Engineer: The target is a polymerase nucleotidyl transferase domain-containing protein from Clostridia: MAGTTAQERLTSVLRDFKRGVEEIYGHRLKRIVLYGSHARGDAREDSDVDILLILGDPVNSADERAKLSELILELCLEHDVVLSVLPIGESTYATGKQPFLRNVRREGVVVA

The starting design is a 71-residue minibinder: MKKKRRRREILKAVKKPMNEFFEENEELIERILNGEDDDEDDEADRFLLAFLSDYAYFIRILLRKVKEEEQ

Co-folded model of the target and the binder:
């Protein structure tokens, strides 16, 4: 195919992200949730790809970001998108009552 | 290939400031996500969303620099 549409870039980056985090985390990977404008269906071509990464407890956010940073940067460059990835523990995701988490659980799209 | 080697060098240089951007607020973000602040306060949620937006914008700037240096 001569060009790549925004939807094809989203599908490709999510597939590659899923494969990458499955390799990094194995059994600790619990869920990948797409949220924000792409999940609502109102994304623009230059919209960020917002991802909540749910991992088995315990989760230290700085440690998880350090494990993820190279993958994220490589995918952003390869697919010409911005990935905004927020790692979070499974227990926090399941029980959190903040409006942010309630909205993600309500309107997010499970990728894995 | 010289282009792939240069990309790797640039990525090493941008990985650190990307991680450090988040690190300055790490404890506050963790407290918000774990619900350790006032759990009915929309201000914490608005801060989280604004921070994530700033983080994404910072990443976008870094990626533009990588692409420009590769040209």
């Amino acid at each position: 195919m001569a060009g790549t549409t925004a939807q094809e870039r989203l599908t490709s980056v999510l597939r590659d992200f899923k494969r990458g985090v499955e390799e990094i985390y194995g059994h600790r990977l619990k869920r990948i949730v797409l949220y924000g404008s792409h999940a609502r269906g109102d994304a623009r071509e230059d919209s960020d790809v917002d991802i909540l990464l749910i991992l088995g407890d315990p989760v230290n956010s700085a440690d998880e970001r350090a494990k993820l940073s190279e993958l994220i940067l490589e995918l952003c460059l390869e697919h010409d998108v911005v990935l905004s990835v927020l790692p979070i523990g499974e227990s926090t995701y399941a029980t959190g009552k903040q409006p942010f988490l309630r909205n993600v659980r309500r309107e997010g799209v499970v990728v894995a | 290939m010289k282009k792939k080697r240069r990309r790797r060098e640039i990525l090493k240089a941008v990985k650190k400031p990307m991680n450090e951007f988040f690190e300055e607020n790490e404890e506050l973000i963790e407290r918000i996500l774990n619900g350790e602040d006032d759990d009915e306060d929309d201000e914490a949620d608005r801060f989280l969303l604004a921070f994530l937006s700033d983080y994404a914008y910072f990443i976008r700037i870094l990626l533009r620099k990588v692409k420009e240096e590769e040209q």

How does it sit?

Analyst: Every structure and binding change here is a computational prediction, not an observation. On the binder's first helix, Leu11, Val14, Lys15 and Met18 gather around target Leu73, while Glu26 and Glu30 meet target Ser61, and Leu33 rests on target Leu86 and Phe100. The second helix runs from that same patch to target Val82, Cys76 and Leu77.

Engineer: Does E26K strengthen binding to the target?

Analyst: No, predicted binding gets weaker. Binder Glu26 hydrogen-bonds to target Ser61 and the Ala62 backbone, and forms a salt bridge with Arg65. Lysine still touches Ala62 but pairs with target Asp63 instead. In this setting, the new bridge apparently does not repay the lost bonds.

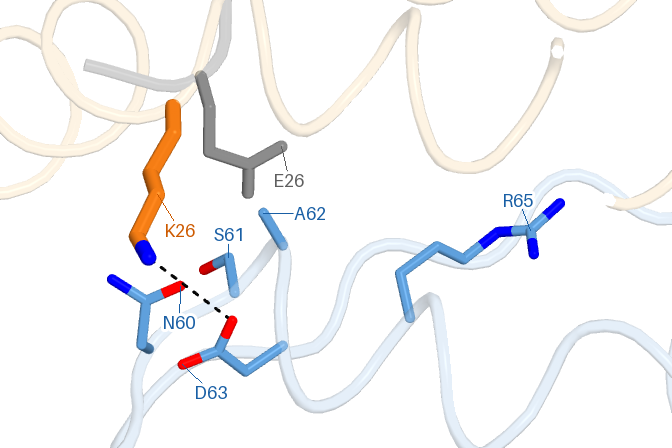
E26K, with the old side chain gray, the new one orange, and target residues including Ser61, Asp63 and Arg65 blue. Only one of the repeated predictions is pictured each time, with dashes for its possible hydrogen bonds; the text goes by what most predictions agree on, which may be fewer bonds.

Engineer: Is the E30D variant a stronger binder than the working design?

Analyst: No, it is predicted to be weaker. Aspartate keeps the hydrogen bond to the target's Ser61 backbone, but binder positions 30 and 26 both stop packing against that serine. Holding the negative charge on a shorter side chain may suit this spot poorly.

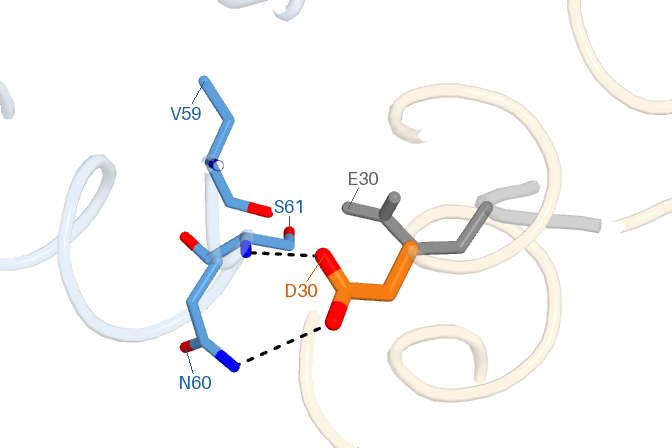
E30D beside target Val59, Asn60 and Ser61.

Engineer: Is L63I a gain or a loss for binding?

Analyst: A loss, as modelled. Binder Leu63 lies against target Cys76 and Leu77, whereas isoleucine reaches only Cys76. Binder Arg7 and Leu11 also lose Leu77. Both side chains are hydrophobic, so the difference probably lies in shape, with isoleucine branching closer to the backbone.

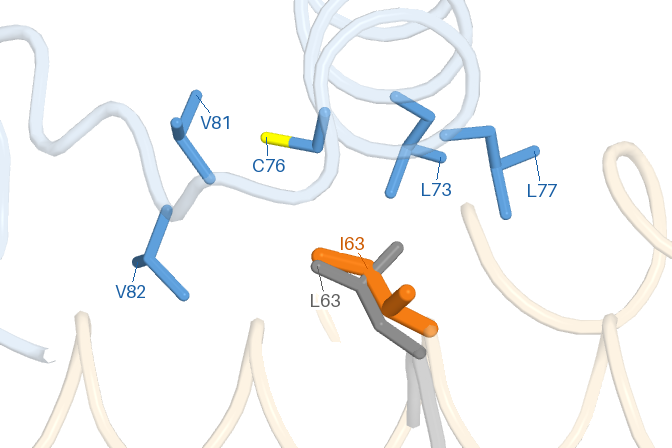
L63I with target Leu73, Cys76, Leu77 and Val82.

Engineer: Rate L48Y: helps, hurts, or neutral?

Analyst: It hurts, by prediction. Tyrosine keeps binder Leu48's contact with target Phe100 and adds Leu86. Elsewhere, some contacts form, but binder Leu11 leaves target Leu77 and binder Val14 leaves target Leu73. Fitting the larger ring may disturb distant packing.

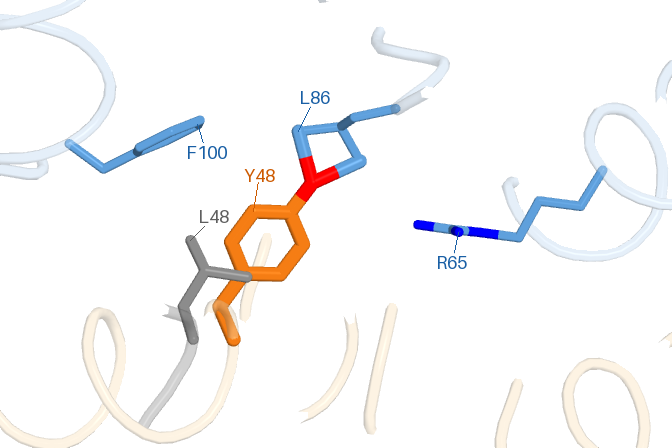
L48Y near target Arg65, Leu86 and Phe100.

Engineer: Do L11N and N19Q together strengthen binding?

Analyst: No, computed binding gets far weaker, and the binder cannot be placed reliably. Binder Leu11 had covered target Leu73 and Leu77, while Asn19 only grazed the target. Putting a polar amide against two leucines is the likelier cause, though the mutations are not separated.

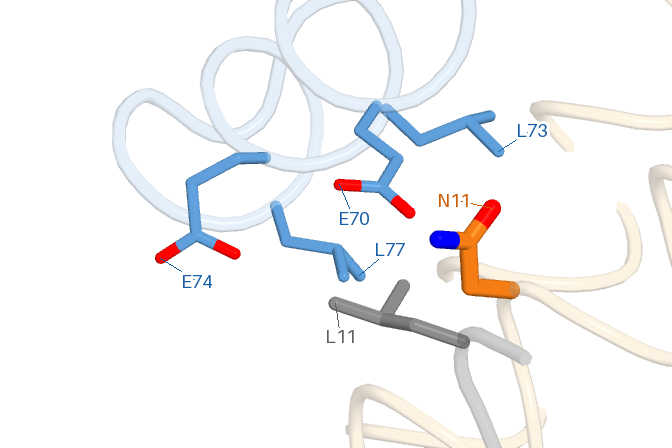
L11N among target Glu70, Leu73, Glu74 and Leu77.

Engineer: Is the N34S variant stronger than the working design?

Analyst: No, they are equivalent in the prediction. Binder Asn34 hydrogen-bonds to target Thr92, and serine only brushes Thr92 and Gln98. That bond seems dispensable, but nothing is gained, so Asn34 stays.

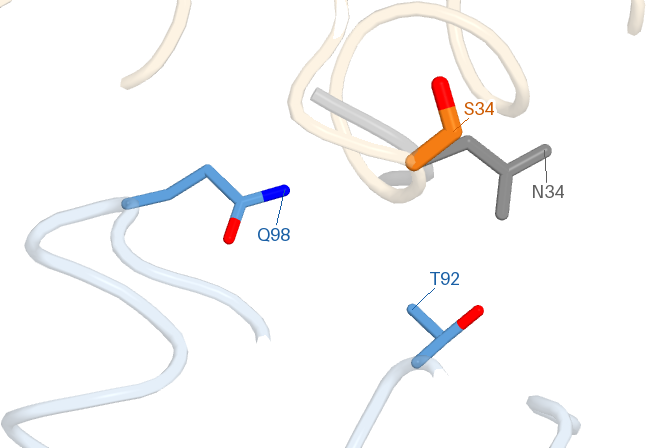
N34S beside target Thr92 and Gln98.

Engineer: Is K15Y with L33K a gain or a loss?

Analyst: A large predicted loss, with no dependable bound structure. Binder Lys15 had lain along target Ser69, Glu70 and Leu73, and binder Leu33 against target Leu86 and Phe100. A charge in that hydrophobic patch could be costly, but the tyrosine may contribute too.

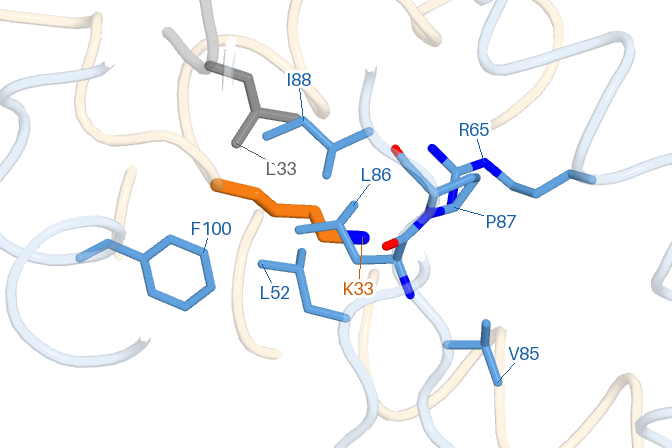
L33K laid onto the earlier design's pose, near target Leu86, Pro87, Ile88 and Phe100.

Engineer: How does F22E with E30S rate: helpful, harmful, or neutral?

Analyst: Neutral, as computed, so neither is kept. Binder position 22 trades packing against target Arg65 and Leu86 for a salt bridge with Arg65, while binder Glu26 loses its own bridge to that arginine. Binder Ser30 makes no steady contact. New packing from the second helix may offset these losses.

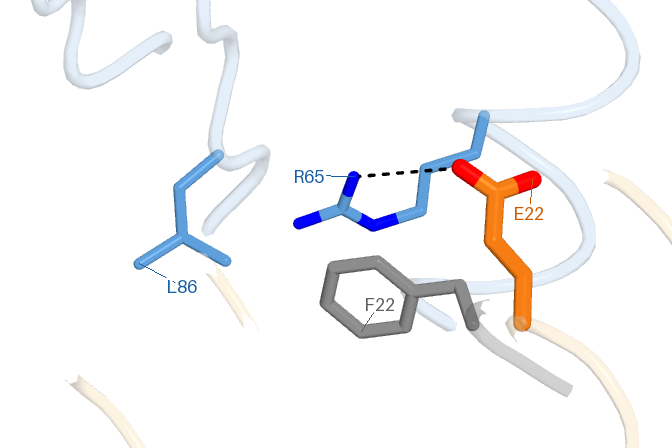
F22E with target Arg65 and Leu86.

Engineer: Does M18I strengthen binding?

Analyst: No, binding is expected to weaken. Binder Met18 spans target Ser69 and Leu73, and isoleucine retains only Leu73. Methionine's longer, flexible chain probably follows this helix surface better.

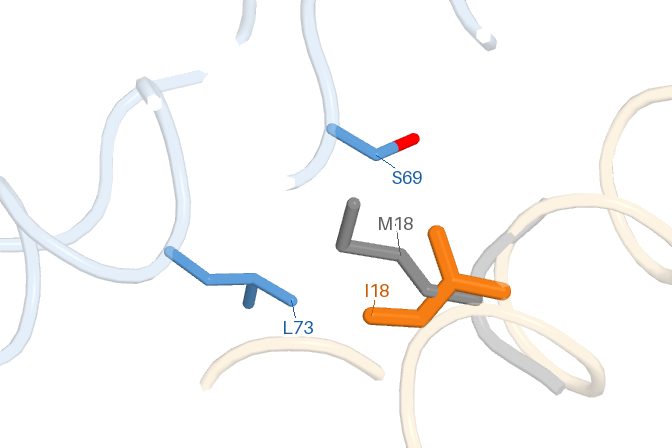
M18I beside target Ser69 and Leu73.

Engineer: Is the D45W variant a stronger binder than the working design?

Analyst: No, it is modelled as weaker. Binder Asp45 touches target Pro99 and Phe100 and hydrogen-bonds to the Phe100 backbone. Tryptophan spreads across target Leu86, Ile88, Gln98, Phe100 and Leu101, but that bond disappears and the binder shifts, rearranging the first helix's contacts. The added hydrophobic contact seems not to cover those costs.

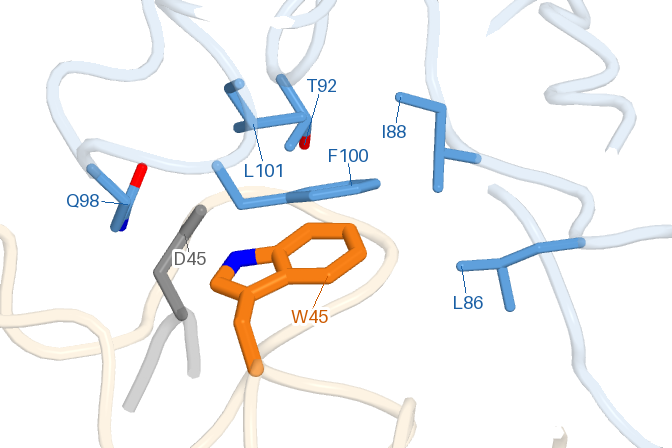
D45W with the old binder laid onto the new pose, near target Leu86, Ile88, Phe100 and Leu101.

Engineer: In your view, is L33E a gain or a loss?

Analyst: A large loss in predicted binding. Glutamate hydrogen-bonds to target Ser61, giving up the leucine's packing with target Leu86 and Phe100 and its backbone bond to target Gln98. This single mutation suggests that the position needs a hydrophobic side chain, which also fits the variant containing L33K.

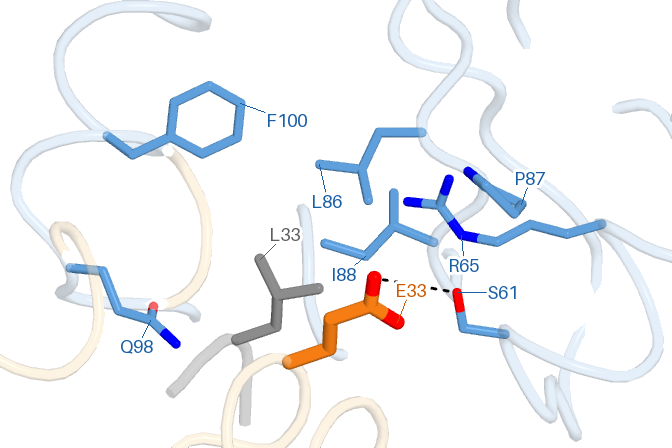
L33E with target Ser61, Leu86, Gln98 and Phe100.

Engineer: Rate L11N with I59Y: helps, hurts, or neutral?

Analyst: It hurts badly in the prediction, leaving no trustworthy placement. Binder Leu11 had contacted target Leu73 and Leu77, and binder Ile59 target Val82. Both variants containing L11N fare very poorly, which casts suspicion on it, but a bulky tyrosine could also crowd the interface.

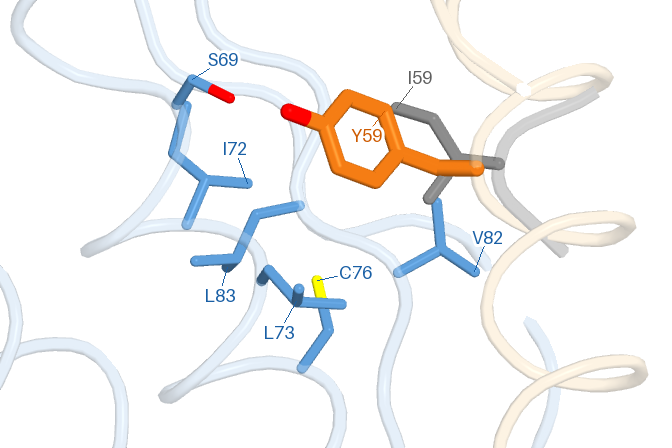
I59Y among target Ile72, Leu73, Cys76 and Val82.

Engineer: Does E30Q strengthen binding?

Analyst: Yes, it strengthens predicted binding and enters the working design. Binder Glu30 touched target Ser61 and bonded to its backbone; glutamine also hydrogen-bonds to that serine. Binder Glu26 loses its bond to the target's Ala62 backbone, so the contacts alone do not explain the gain. Considering E30D, keeping the length while removing the charge may be what helps.

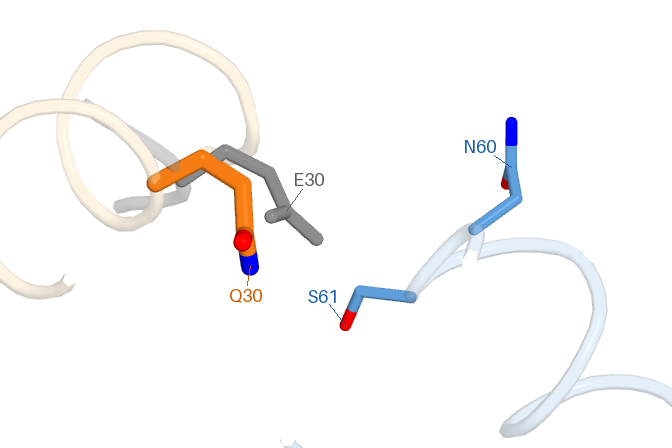
E30Q beside target Asn60 and Ser61.

Engineer: With Gln30 in the binder, is the E26K variant stronger than the working design?

Analyst: Yes, it is predicted to be stronger, and it is carried forward. Binder Glu26's bond to target Ser61 and bridge to Arg65 give way to lysine contacts with target Asn60 and Ala62 and a bridge to Asp63. Binder Asn19 gains hydrogen bonds to target Arg65 and Ser69, although some first-helix packing is lost.

The same mutation hurt earlier, and only position 30 differs. Perhaps the glutamate, already without its Ala62 backbone bond, is now cheaper to replace.

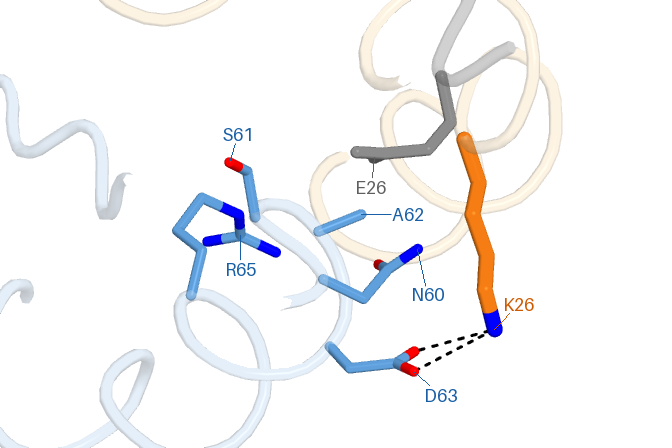
E26K with target Asn60, Ala62, Asp63 and Arg65.

Engineer: Is F22W with Y55T a gain or a loss?

Analyst: A computed gain, and both join the working design. Binder Phe22 touched target Ala62 and Arg65, and tryptophan extends this to Ser61 and Leu86. Binder Tyr55 had lain against target Arg65, Ser84 and Val85, bonding to the Val85 backbone, while threonine scarcely reaches Arg65. The smaller residue may make room for the larger ring, but neither mutation can be credited alone.

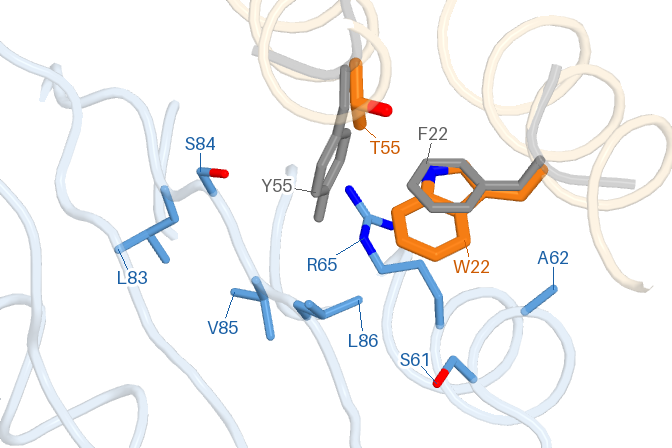
F22W and Y55T near target Ser61, Ala62, Arg65, Val85 and Leu86.

Engineer: Rate L33F with L62D: helps, hurts, or neutral?

Analyst: It greatly hurts predicted binding, and no reliable complex emerges. Binder Leu33 had rested on target Leu86, and binder Leu62 on target Leu73 and Leu77. Aspartate would bring a charge against those two leucines, and phenylalanine may be too large for its site. Either could be responsible.

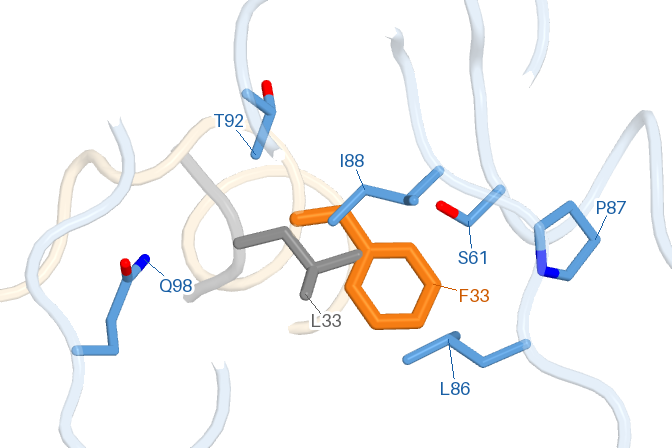
L33F laid onto the earlier design's pose, near target Leu86, Pro87, Ile88 and Gln98.

Engineer: Which design comes out best overall?

Analyst: The one carrying F22W, E26K, E30Q and Y55T. It is predicted to bind far better than the start, with a confidently modelled interface: MKKKRRRREILKAVKKPMNEFWEENKELIQRILNGEDDDEDDEADRFLLAFLSDTAYFIRILLRKVKEEEQ

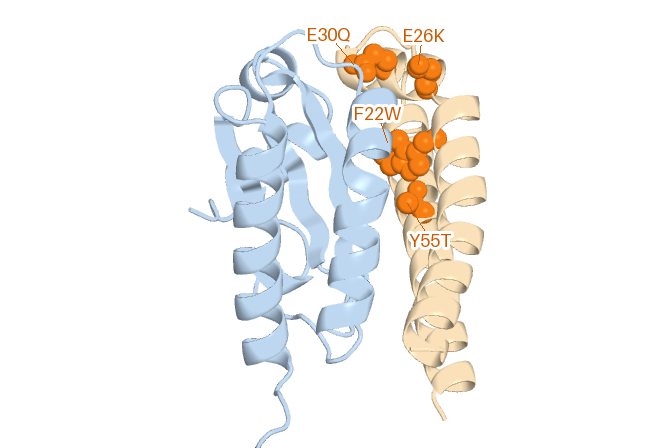
The whole final complex, with the target pale blue, the binder pale orange, and side chains that differ from the start as orange spheres.

Engineer: What does this target want from a binder?

Analyst: The predictions favor hydrophobic cover on two patches. Around target Leu73, Cys76, Leu77 and Val82, the binder supplies Leu11, Met18, Ile59, Leu62 and Leu63. At target Leu86 and Phe100, it supplies Leu33, Leu48, Leu49 and Leu52, with binder Asp45 bonding to the Phe100 backbone.

Along the target stretch from Asn60 to Arg65, they favor a neutral glutamine at binder position 30 and, with that in place, a lysine at 26 to pair with target Asp63. A broad tryptophan at 22 is favored together with a small threonine at 55. Binder Arg8, Lys15, Arg60 and Lys67 pair with target acids, though their individual worth is untested.

The predictions argue against a charge at binder position 33, isoleucine at 18 or 63, aspartate at 30, tryptophan at 45 and tyrosine at 48, even where a ring adds contacts. Polar residues at 11 or 62 also look risky, although that evidence comes only from paired mutations.